# Reshaping a nanobody against anthranilate synthase component II

A histidine in a surface loop is the most distinctive residue of this site, offering an aromatic ring to pack against and polar groups for hydrogen bonding. It belongs to aminodeoxychorismate/anthranilate synthase component II from Flavobacteriia, and the binder was a nanobody. All structures and changes in binding described here were predicted by a computational model, and none was observed in an experiment.

Target sequence: MRIAVLDNLDSFTYNLVHRLEPMVDGVGVVRNDDPKALTVLAAADAVILSPGPGLPEDSGCLMEAVRQMVGTKPVLGVCLGMQALGLHFGAKLYHAGPPQHGVARDLHVVSETSVLFHGLSSSLKVGLYHSWAVRKEDLGPACVATSTEGIPMAAEWPEQKAYAVQFHPESVLTPEGDRILANWVAVAKG

Starting nanobody: QVQLVESGGGLVQAGGSLRLSCAASGFTFSTGIMAWYRQAPGKEREWVAAIGRKGGKTRYADSVKGRFTISRDNAKNTVYLQMNSLKPEDTAVYYCNVFVLRSPTSPGRYWGQGTQVTVSA

This is the structural model for those sequences.
């Protein structure tokens, strides 16, 4: 299985690549402002939407990539990527308060059918780097994990082959991050 | 090792009902997330329903919600799909699936061989 990462100009994109490389046959990276981005994503077996600054609508080809890839191949959205998937499925974003950068927080798994968190504790630590969030009521049953404050931290749309996390599985502040990524890879491999 | 064996498929007229069964072995059944998928001719395999390890939580694709019911019997190591109000578009091979850990760091997905469901107009 070969993964293409859409790089939304994130400082940590290559940490994500490094953690994925031993799990798959190859990982390619293309920036959201590269004119070949959509072609590179279309040629991959699975797609990851990286973290990045700002909003999804202002992130190069991010929303067009979501429109073309979701439902046709496995997609994982990370941080900004979760927000992009949320918008695609009709959810609204809101400003969740002051930016939270480099902070470990408690995550609570709220879905017994979650594949991303299968085999993990129902409460775990995650690294947060965001100030925007997806509205929980707009996710409904797709929301599989929340913060203590009820902010959606992960979503799953298995019918559409789409999965998302608001936190950074590649961060040292997310100790179970490799297991979460391995769970997604296992689902994506089919 | 992990084995999933589906049964209960067949030919049925539109509006009819069928109950699929999936007998599971080779893992601790109560630790697996069980699901049903289906594949129509010329189409990709699509998710239909999932049920949590203890059987209390379920989730359905929009196309089957209200018509299909997934359940499990952990004493018999079996998952079921009750399909009511069947339509021709439900015609597919139905596959049982389990998502389970082989080790703390080695997740796995396992499939049955499938059972054919054919819904005539």
């Amino acid at each position: 299985m070969r993964i293409a990462v859409l790089d939304n100009l994130d400082s940590f994109t290559y940490n994500l690549v490094h953690r994925l490389e031993p799990m798959v046959d190859g990982v390619g990276v293309v920036r959201n402002d590269d004119p070949k981005a959509l072609t590179v994503l279309a040629a991959a077996d699975a797609v990851i939407l990286s973290p990045g600054p700002g909003l999804p609508e202002d992130s190069g080809c991010l929303m067009e990539a979501v429109r073309q890839m979701v439902g046709t191949k496995p997609v994982l959205g990370v941080c900004l990527g979760m927000q992009a998937l949320g918008l695609h499925f009709g959810a609204k974003l809101y400003h969740a308060g002051p930016p939270q950068h480099g902070v470990a927080r408690d995550l609570h798994v709220v879905s017994e059918t979650s594949v991303l968190f299968h085999g993990l504790s129902s409460s775990l630590k995650v690294g947060l780097y965001h100030s925007w969030a997806v509205r929980k009521e707009d996710l409904g049953p797709a929301c599989v994990a929340t913060s203590t404050e009820g902010i959606p931290m992960a979503a799953e749309w298995p019918e559409q082959k789409a999965y998302a996390v608001q936190f950074h599985p590649e961060s040292v502040l997310t100790p179970e991050g490799d297991r979460i990524l391995a769970n997604w890879v296992a689902v994506a491999k089919g | 090792q992990v084995q999933l064996v589906e049964s209960g498929g067949g030919l049925v007229q539109a509006g009819g009902s069928l109950r699929l069964s999936c007998a599971a072995s080779g893992f601790t059944f109560s630790t697996g997330i069980m699901a049903w998928y289906r594949q129509a001719p010329g189409k990709e395999r699509e998710w239909v329903a999932a049920i949590g390890r203890k059987g209390g939580k379920t989730r359905y694709a929009d196309s089957v919600k209200g018509r299909f019911t997934i359940s499990r019997d952990n004493a018999k190591n079996t998952v079921y799909l009750q399909m009511n109000s069947l339509k021709p578009e439900d015609t597919a091979v139905y596959y049982c699936n389990v998502f389970v850990l082989r080790s703390p760091t080695s997740p796995g997905r396992y499939w049955g061989q499938g059972t054919q469901v054919t819904v005539s107009a």

Numbering runs sequentially along each chain, without an antibody scheme. In the starting model, the target's His118 lay among the binder's Thr31, Ile33, Arg53, Phe99 and Leu101. To one side, CDR2 faced the target's Glu112 and Thr113, while the framework met Pro158, Glu159 and Lys161. To the other, CDR3 followed the target helix carrying Arg179, Ala182, Asn183, Ala186 and Val187.

Each step made substitutions in the current lead, initially the starting nanobody, and was compared with it.

## Step 1: I51L/R109T

I51L/R109T was predicted to destabilize the complex severely. Ile51 in CDR2 had only grazed the target's Thr113, whereas Arg109 in CDR3 had packed against Val187 and Gly190 and hydrogen-bonded to the Val187 backbone. The variant could not be placed reliably on the target, so its contacts were unknown and neither substitution could be singled out. Both were discarded.

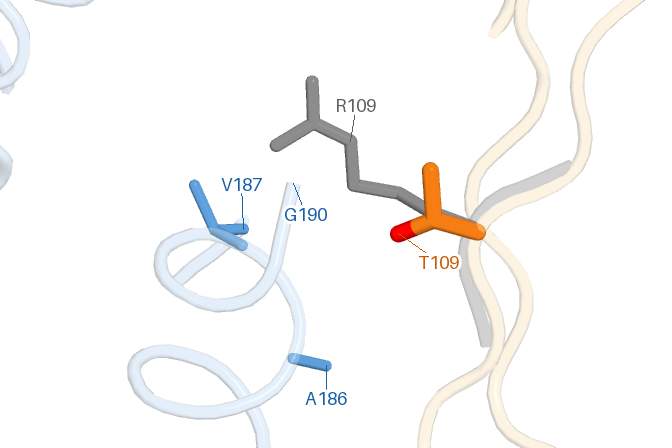
R109T, laid onto the earlier design's pose, is shown near the target's Ala186, Val187 and Gly190, with the old side chain gray, the new one orange and target residues blue. Here and below, any dashes link polar atoms that lie close in one sampled model; the text follows the consensus of the predictions, so the two can differ.

## Step 2: T31I/L101I

With T31I/L101I, computed binding went down, and the pair was dropped. Thr31 in CDR1 had made a backbone hydrogen bond to the target's His118, and Leu101 in CDR3 had rested on His118 and Gly119. No dependable pose emerged. Removing a hydroxyl at 31 or moving a branch closer to the backbone at 101 may have disturbed the fit around the histidine.

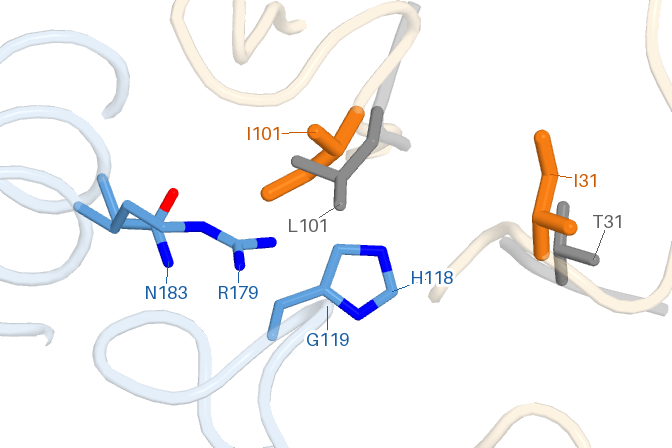
L101I and T31I are shown with the target's His118, Gly119, Arg179 and Asn183.

## Step 3: R59W/R109F

R59W/R109F was expected to hurt badly. Arg59 in CDR2 had hydrogen-bonded to the backbone of the target's Glu156 and packed on Pro158, while Arg109 had held the helix end at Val187. Two flexible, charged side chains became bulky aromatics, and the model found no convincing arrangement of the complex. The current lead was retained.

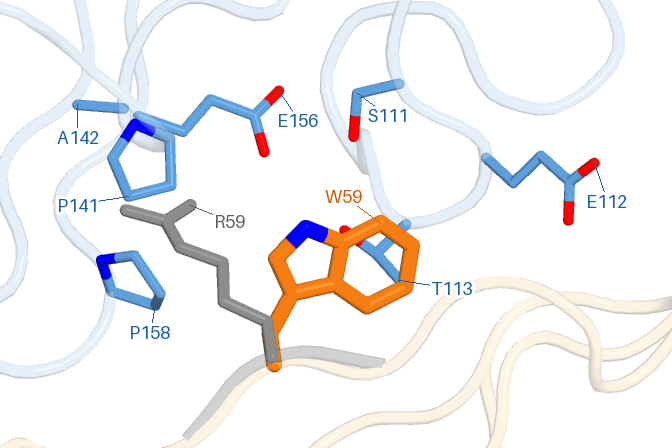
R59W, laid onto the earlier design's pose, is shown with target residues including Pro141, Glu156 and Pro158.

## Step 4: I33L/K54S

The modelled interface improved with I33L/K54S, which became the current lead. In CDR1, Leu33 kept the isoleucine's contacts with the target's Thr113 and His118 and also reached Val115. In CDR2, Lys54 had lacked a steady partner, but Ser54 hydrogen-bonded to the target's Glu112. The binder's Leu101 slipped off His118. Either the wider hydrophobic contact or the new hydrogen bond could account for the gain.

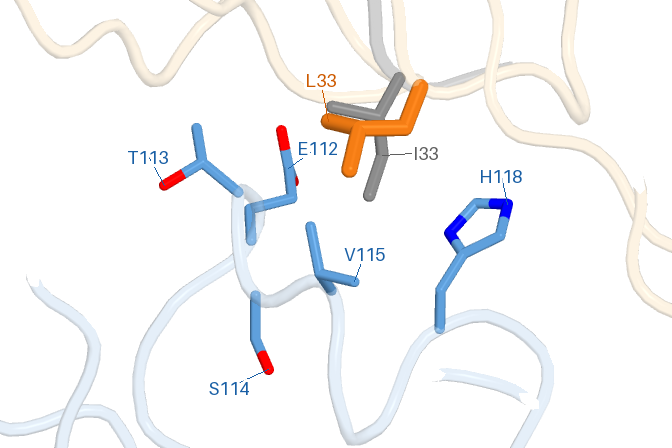
I33L is shown against the target loop containing Thr113, Val115 and His118.

## Step 5: S103G/P107A

S103G/P107A, both in CDR3, was predicted to stabilize the complex and was carried forward. Ser103 had made no lasting contact, whereas Gly103 formed a backbone hydrogen bond to the target's Arg179. Ala107 gave up most of the proline's packing on Ala182, Asn183 and Ala186, while the binder's Leu101 returned to His118. Both substitutions allow more backbone freedom, which perhaps let the loop settle against Arg179.

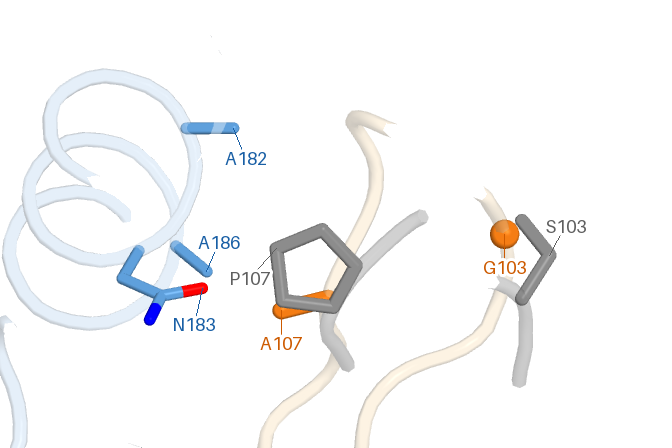
P107A and S103G are shown with the target's Ala182, Asn183 and Ala186.

## Step 6: F99Y

Computed binding fell sharply with F99Y, and it was rejected. Phe99 in CDR3 had packed among the target's Val115, His118, Asn183, Ala186 and Val187. Tyrosine kept the backbone hydrogen bond to His118 but lost the packing on His118 and Asn183, although the binder's Thr105 gained contact with Asp178. The only chemical difference was a hydroxyl, suggesting that this largely nonpolar pocket had little room for extra length or polarity.

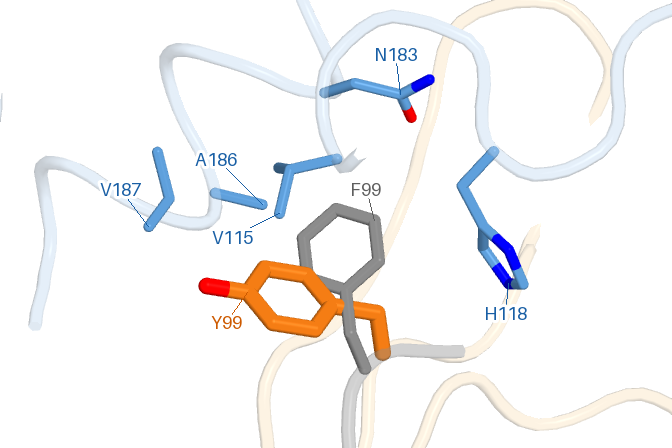
F99Y is shown among the target's Val115, His118, Asn183, Ala186 and Val187.

## Step 7: L33I/G103S

L33I/G103S was predicted to be very harmful and was not kept. Restoring these starting residues cost position 33 its contact with the target's Val115 and position 103 its hydrogen bond to Arg179. The binder's Arg53 also left His118. This supported the value of Leu33 and Gly103 together, without showing which mattered more.

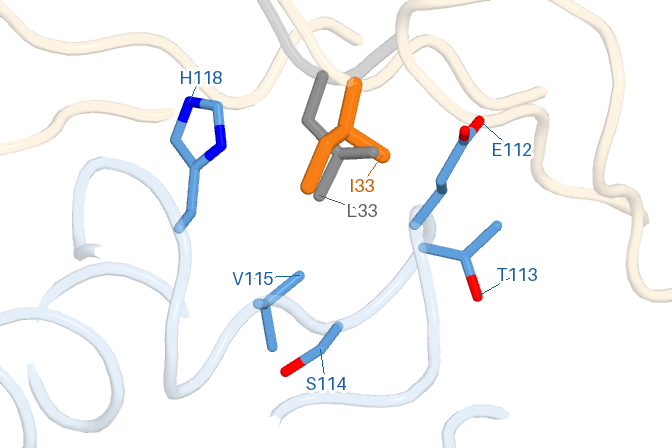
L33I is shown beside the target's Thr113, Val115 and His118.

## Step 8: R53N

R53N was predicted to be harmless, though it offered no advantage and was not adopted. Arg53 in CDR2 had lain against the target's His118, which the shorter asparagine scarcely reached. That packing apparently contributed little.

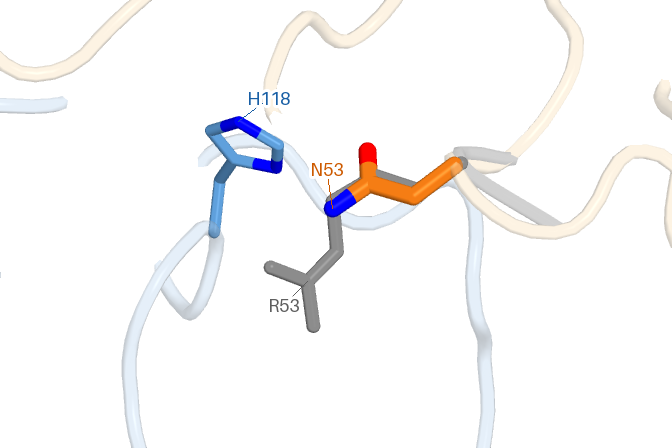
R53N is shown next to the target's His118.

## Step 9: G52V

The modelled interface deteriorated greatly with G52V, so the glycine stayed. Gly52 in CDR2 had just brushed the target's Glu112 and Thr113, and valine packed on both. The binder also gained an Arg59 hydrogen bond to the Pro141 backbone and Trp111 packing on Gly190. However, its Ser54 lost the hydrogen bond to Glu112, and Arg53 came off His118. A side chain here probably pushed CDR2 out of position, at a cost the added contacts could not repay.

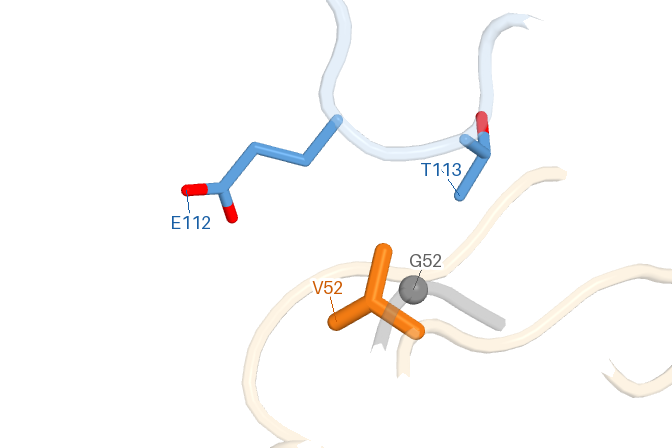
G52V is shown facing the target's Glu112 and Thr113.

## Step 10: R59F/P104W

R59F/P104W was expected to hurt considerably and was set aside. Phenylalanine could not reproduce Arg59's side-chain hydrogen bond to the target's Glu156 backbone. Tryptophan replaced a CDR3 proline whose backbone had bonded to the target's Arg179. The variant's position remained uncertain, and either change might have been responsible.

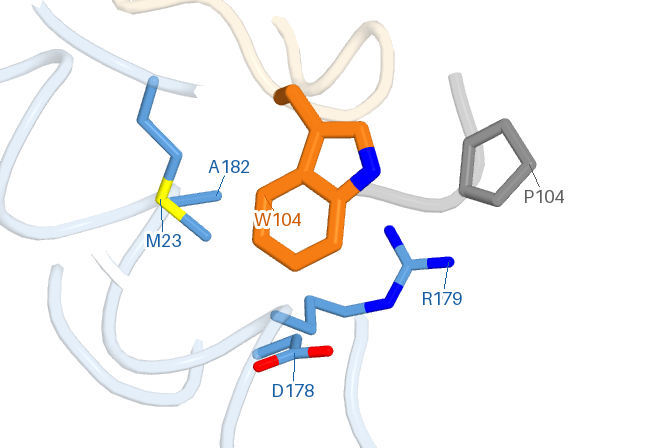
P104W, laid onto the earlier design's pose, is shown with the target's Met23, Asp178, Arg179 and Ala182.

## Step 11: G52S/R109Y

G52S/R109Y was predicted to destabilize the complex strongly and went no further. Ser52 pressed on the target's Glu112 and, as with valine, the binder's Ser54 lost its bond to that glutamate. Tyr109 kept the packing on Val187 and Gly190 but not the hydrogen bond. The binder's Trp111 gained packing on Gly190, while its Glu46 came close to the like-charged Glu159 of the target. The recurring loss at Ser54 cast suspicion on position 52, although tyrosine may have contributed.

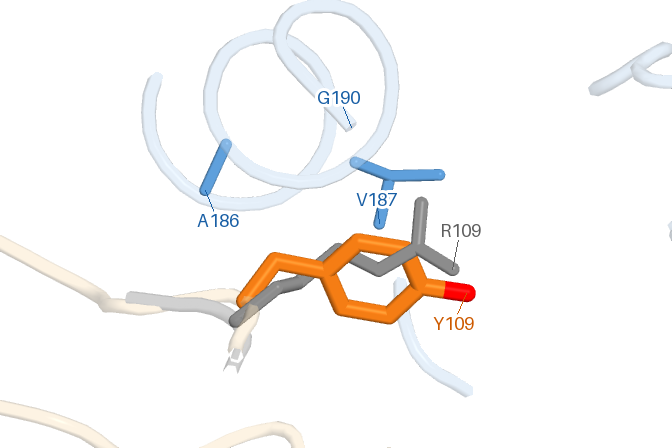
R109Y is shown beside the target's Ala186, Val187 and Gly190.

## Step 12: K57S

Computed binding went up with K57S, and the variant became the current lead. Lysine and serine at this CDR2 position both packed on the target's Glu112. Elsewhere, the binder's Ala50 lost contact with Thr113, and Leu101 with His118, so the contacts did not explain the gain. The lysine had formed no salt bridge, a reminder that neighbouring opposite charges need not pair.

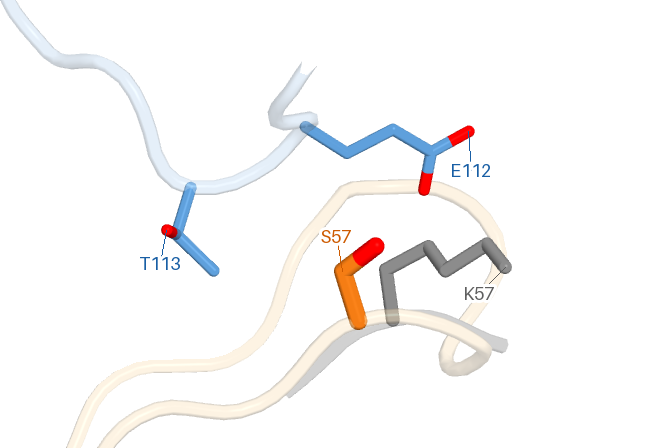
K57S is shown with the target's Glu112 and Thr113.

## Step 13: G103D/T105D

G103D/T105D was predicted to be harmful and was discarded. Acidic residues in CDR3 might seem to suit the target's Arg179, yet neither formed a salt bridge. Asp103 lost the glycine's backbone hydrogen bond, and Asp105, like the threonine before it, only skimmed the arginine. The binder's Arg59 picked up contact with Thr113. Loop shape seemed to matter more here than complementary charge.

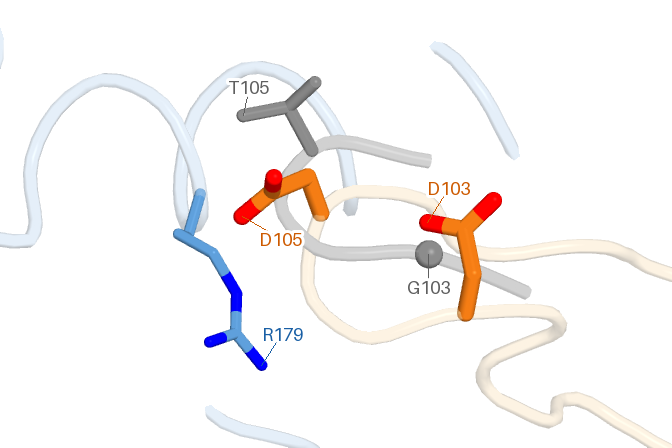
T105D and G103D are shown near the target's Arg179.

## Step 14: I51W/G56Y

With I51W/G56Y, the modelled interface deteriorated markedly, and the current lead stood. Neither CDR2 aromatic found a real partner: Trp51 remained at the fringe of the target's Thr113, and Tyr56 lost the glycine's faint contact with Glu112. The binder's Leu33 left Thr113, although Arg53 gained a backbone bond to Glu112, Leu101 met His118 and Thr105 met Asp178. The added bulk may have distorted CDR2.

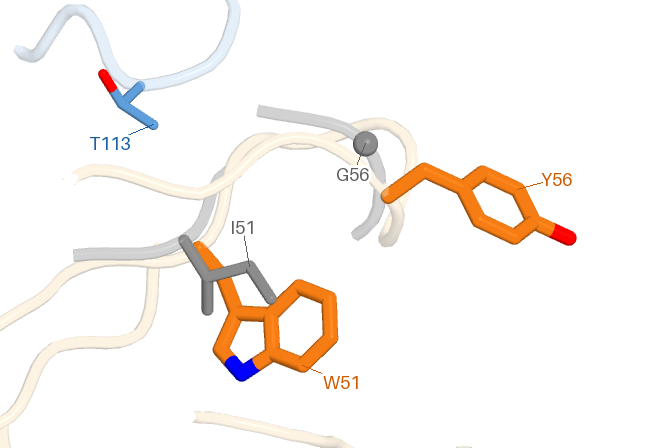
I51W and G56Y are shown with the target's Thr113.

## Step 15: R59Y

R59Y sent computed binding steeply down and was rejected. With tyrosine replacing the arginine that had engaged the target's Glu156 backbone and Pro158, no trustworthy pose was found. Tryptophan and phenylalanine had given the same result in pairs, but this substitution stood alone. The position probably needed arginine's reach, flexibility or charge.

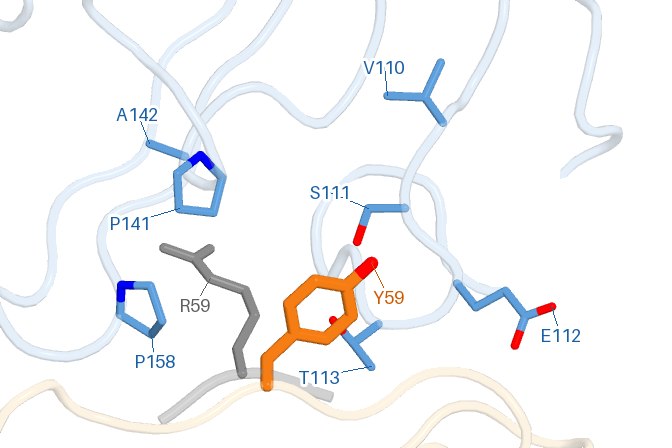
R59Y is shown among target residues including Thr113, Pro141, Ala142 and Pro158.

## Step 16: L33K/G103A

L33K/G103A was expected to hurt severely and was not retained. Lysine put a charge where Leu33 had packed on the target's Thr113, Val115 and His118, and alanine restricted the backbone that had bonded to Arg179. Both were plausible liabilities, but the model could not settle on a pose to distinguish them.

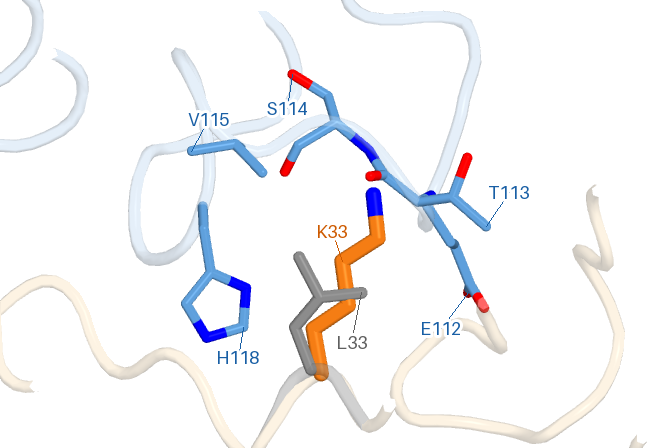
L33K, laid onto the earlier design's pose, is shown against the target's Thr113, Val115 and His118.

## Step 17: R109V

R109V left computed binding essentially unchanged, so the current lead kept its arginine. Valine still packed on the target's Ala186 and Gly190 but lost both the packing and the hydrogen bond at Val187. The binder's Glu46 again approached the target's Glu159. The arginine's hydrogen bond thus appeared dispensable, and its loss alone was unlikely to explain steps 1, 3 and 11.

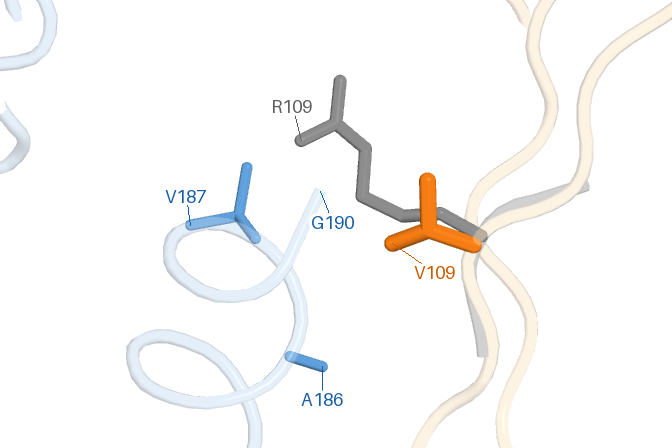
R109V is shown near the target's Ala186, Val187 and Gly190.

## Step 18: F99L/R109V

F99L/R109V was predicted to be helpful and was adopted. Leu99 kept the packing on the target's Val115, His118 and Val187 and the backbone bond to His118, while releasing Asn183 and Ala186. Val109 packed on Ala186 and Val187, the binder's Leu101 regained His118, and its Thr105 met Asp178. Since R109V alone had been neutral, the gain probably came from leucine, by itself or in concert with valine. A smaller nonpolar residue may have let CDR3 seat more comfortably.

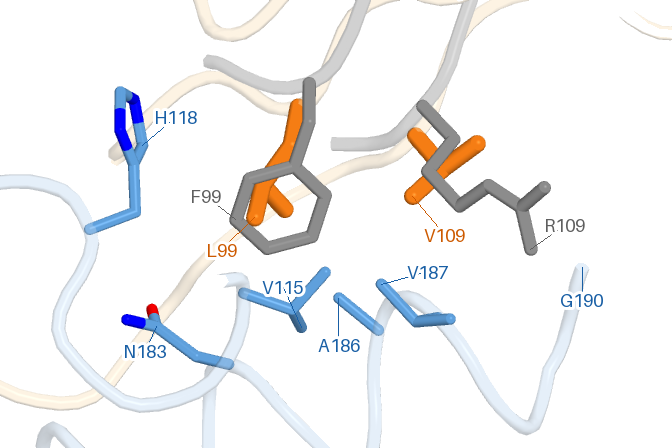
F99L and R109V are shown with the target's Val115, His118, Asn183, Ala186, Val187 and Gly190.

## The final design

The best design overall carried I33L/K54S/K57S/F99L/S103G/P107A/R109V. Its interface was modelled with confidence, and its computed binding was far better than that of the starting nanobody.

Final sequence: QVQLVESGGGLVQAGGSLRLSCAASGFTFSTGLMAWYRQAPGKEREWVAAIGRSGGSTRYADSVKGRFTISRDNAKNTVYLQMNSLKPEDTAVYYCNVLVLRGPTSAGVYWGQGTQVTVSA

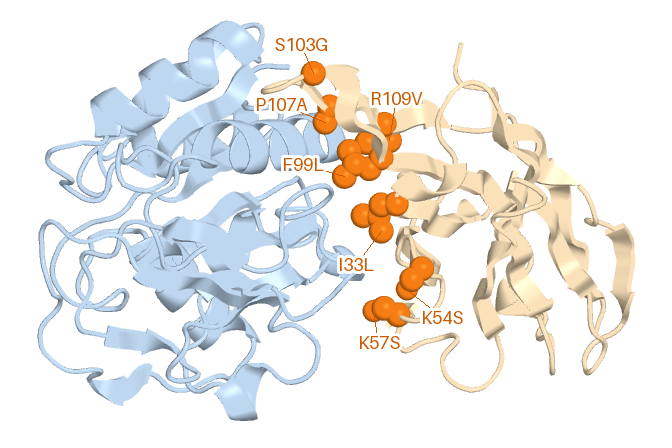
The whole final complex is shown with the target pale blue, the binder pale orange and the side chains that differ from the start as orange spheres.

## What this target wants

The predictions favor moderately sized nonpolar side chains around the target's His118 and Val115. Leucines at binder positions 33, 99 and 101 supplied that packing, and the backbones of 31, 33 and 99 hydrogen-bonded to the histidine. Near the target's Glu112, they favor a compact CDR2, with glycine at 52 and serines at 54 and 57.

At the target's Arg179, the preferred contacts came from the CDR3 backbone at Gly103, Pro104 and Ser106. Binder position 109 accepted arginine or valine against Ala186 and Val187. On the other flank, the predictions favor keeping Arg59 against the target's Glu156 and Pro158. The framework's Glu44 salt bridge to Lys161 and Trp47 packing on Pro158 and Glu159 were present in both the starting and final models, but were never tested.

The clearest things to avoid are an aromatic at 59, tyrosine at 99 and a side chain at 52. Paired substitutions also argue, less directly, against lysine at 33, anything larger than glycine at 103, and bulky rings at 51 and 56.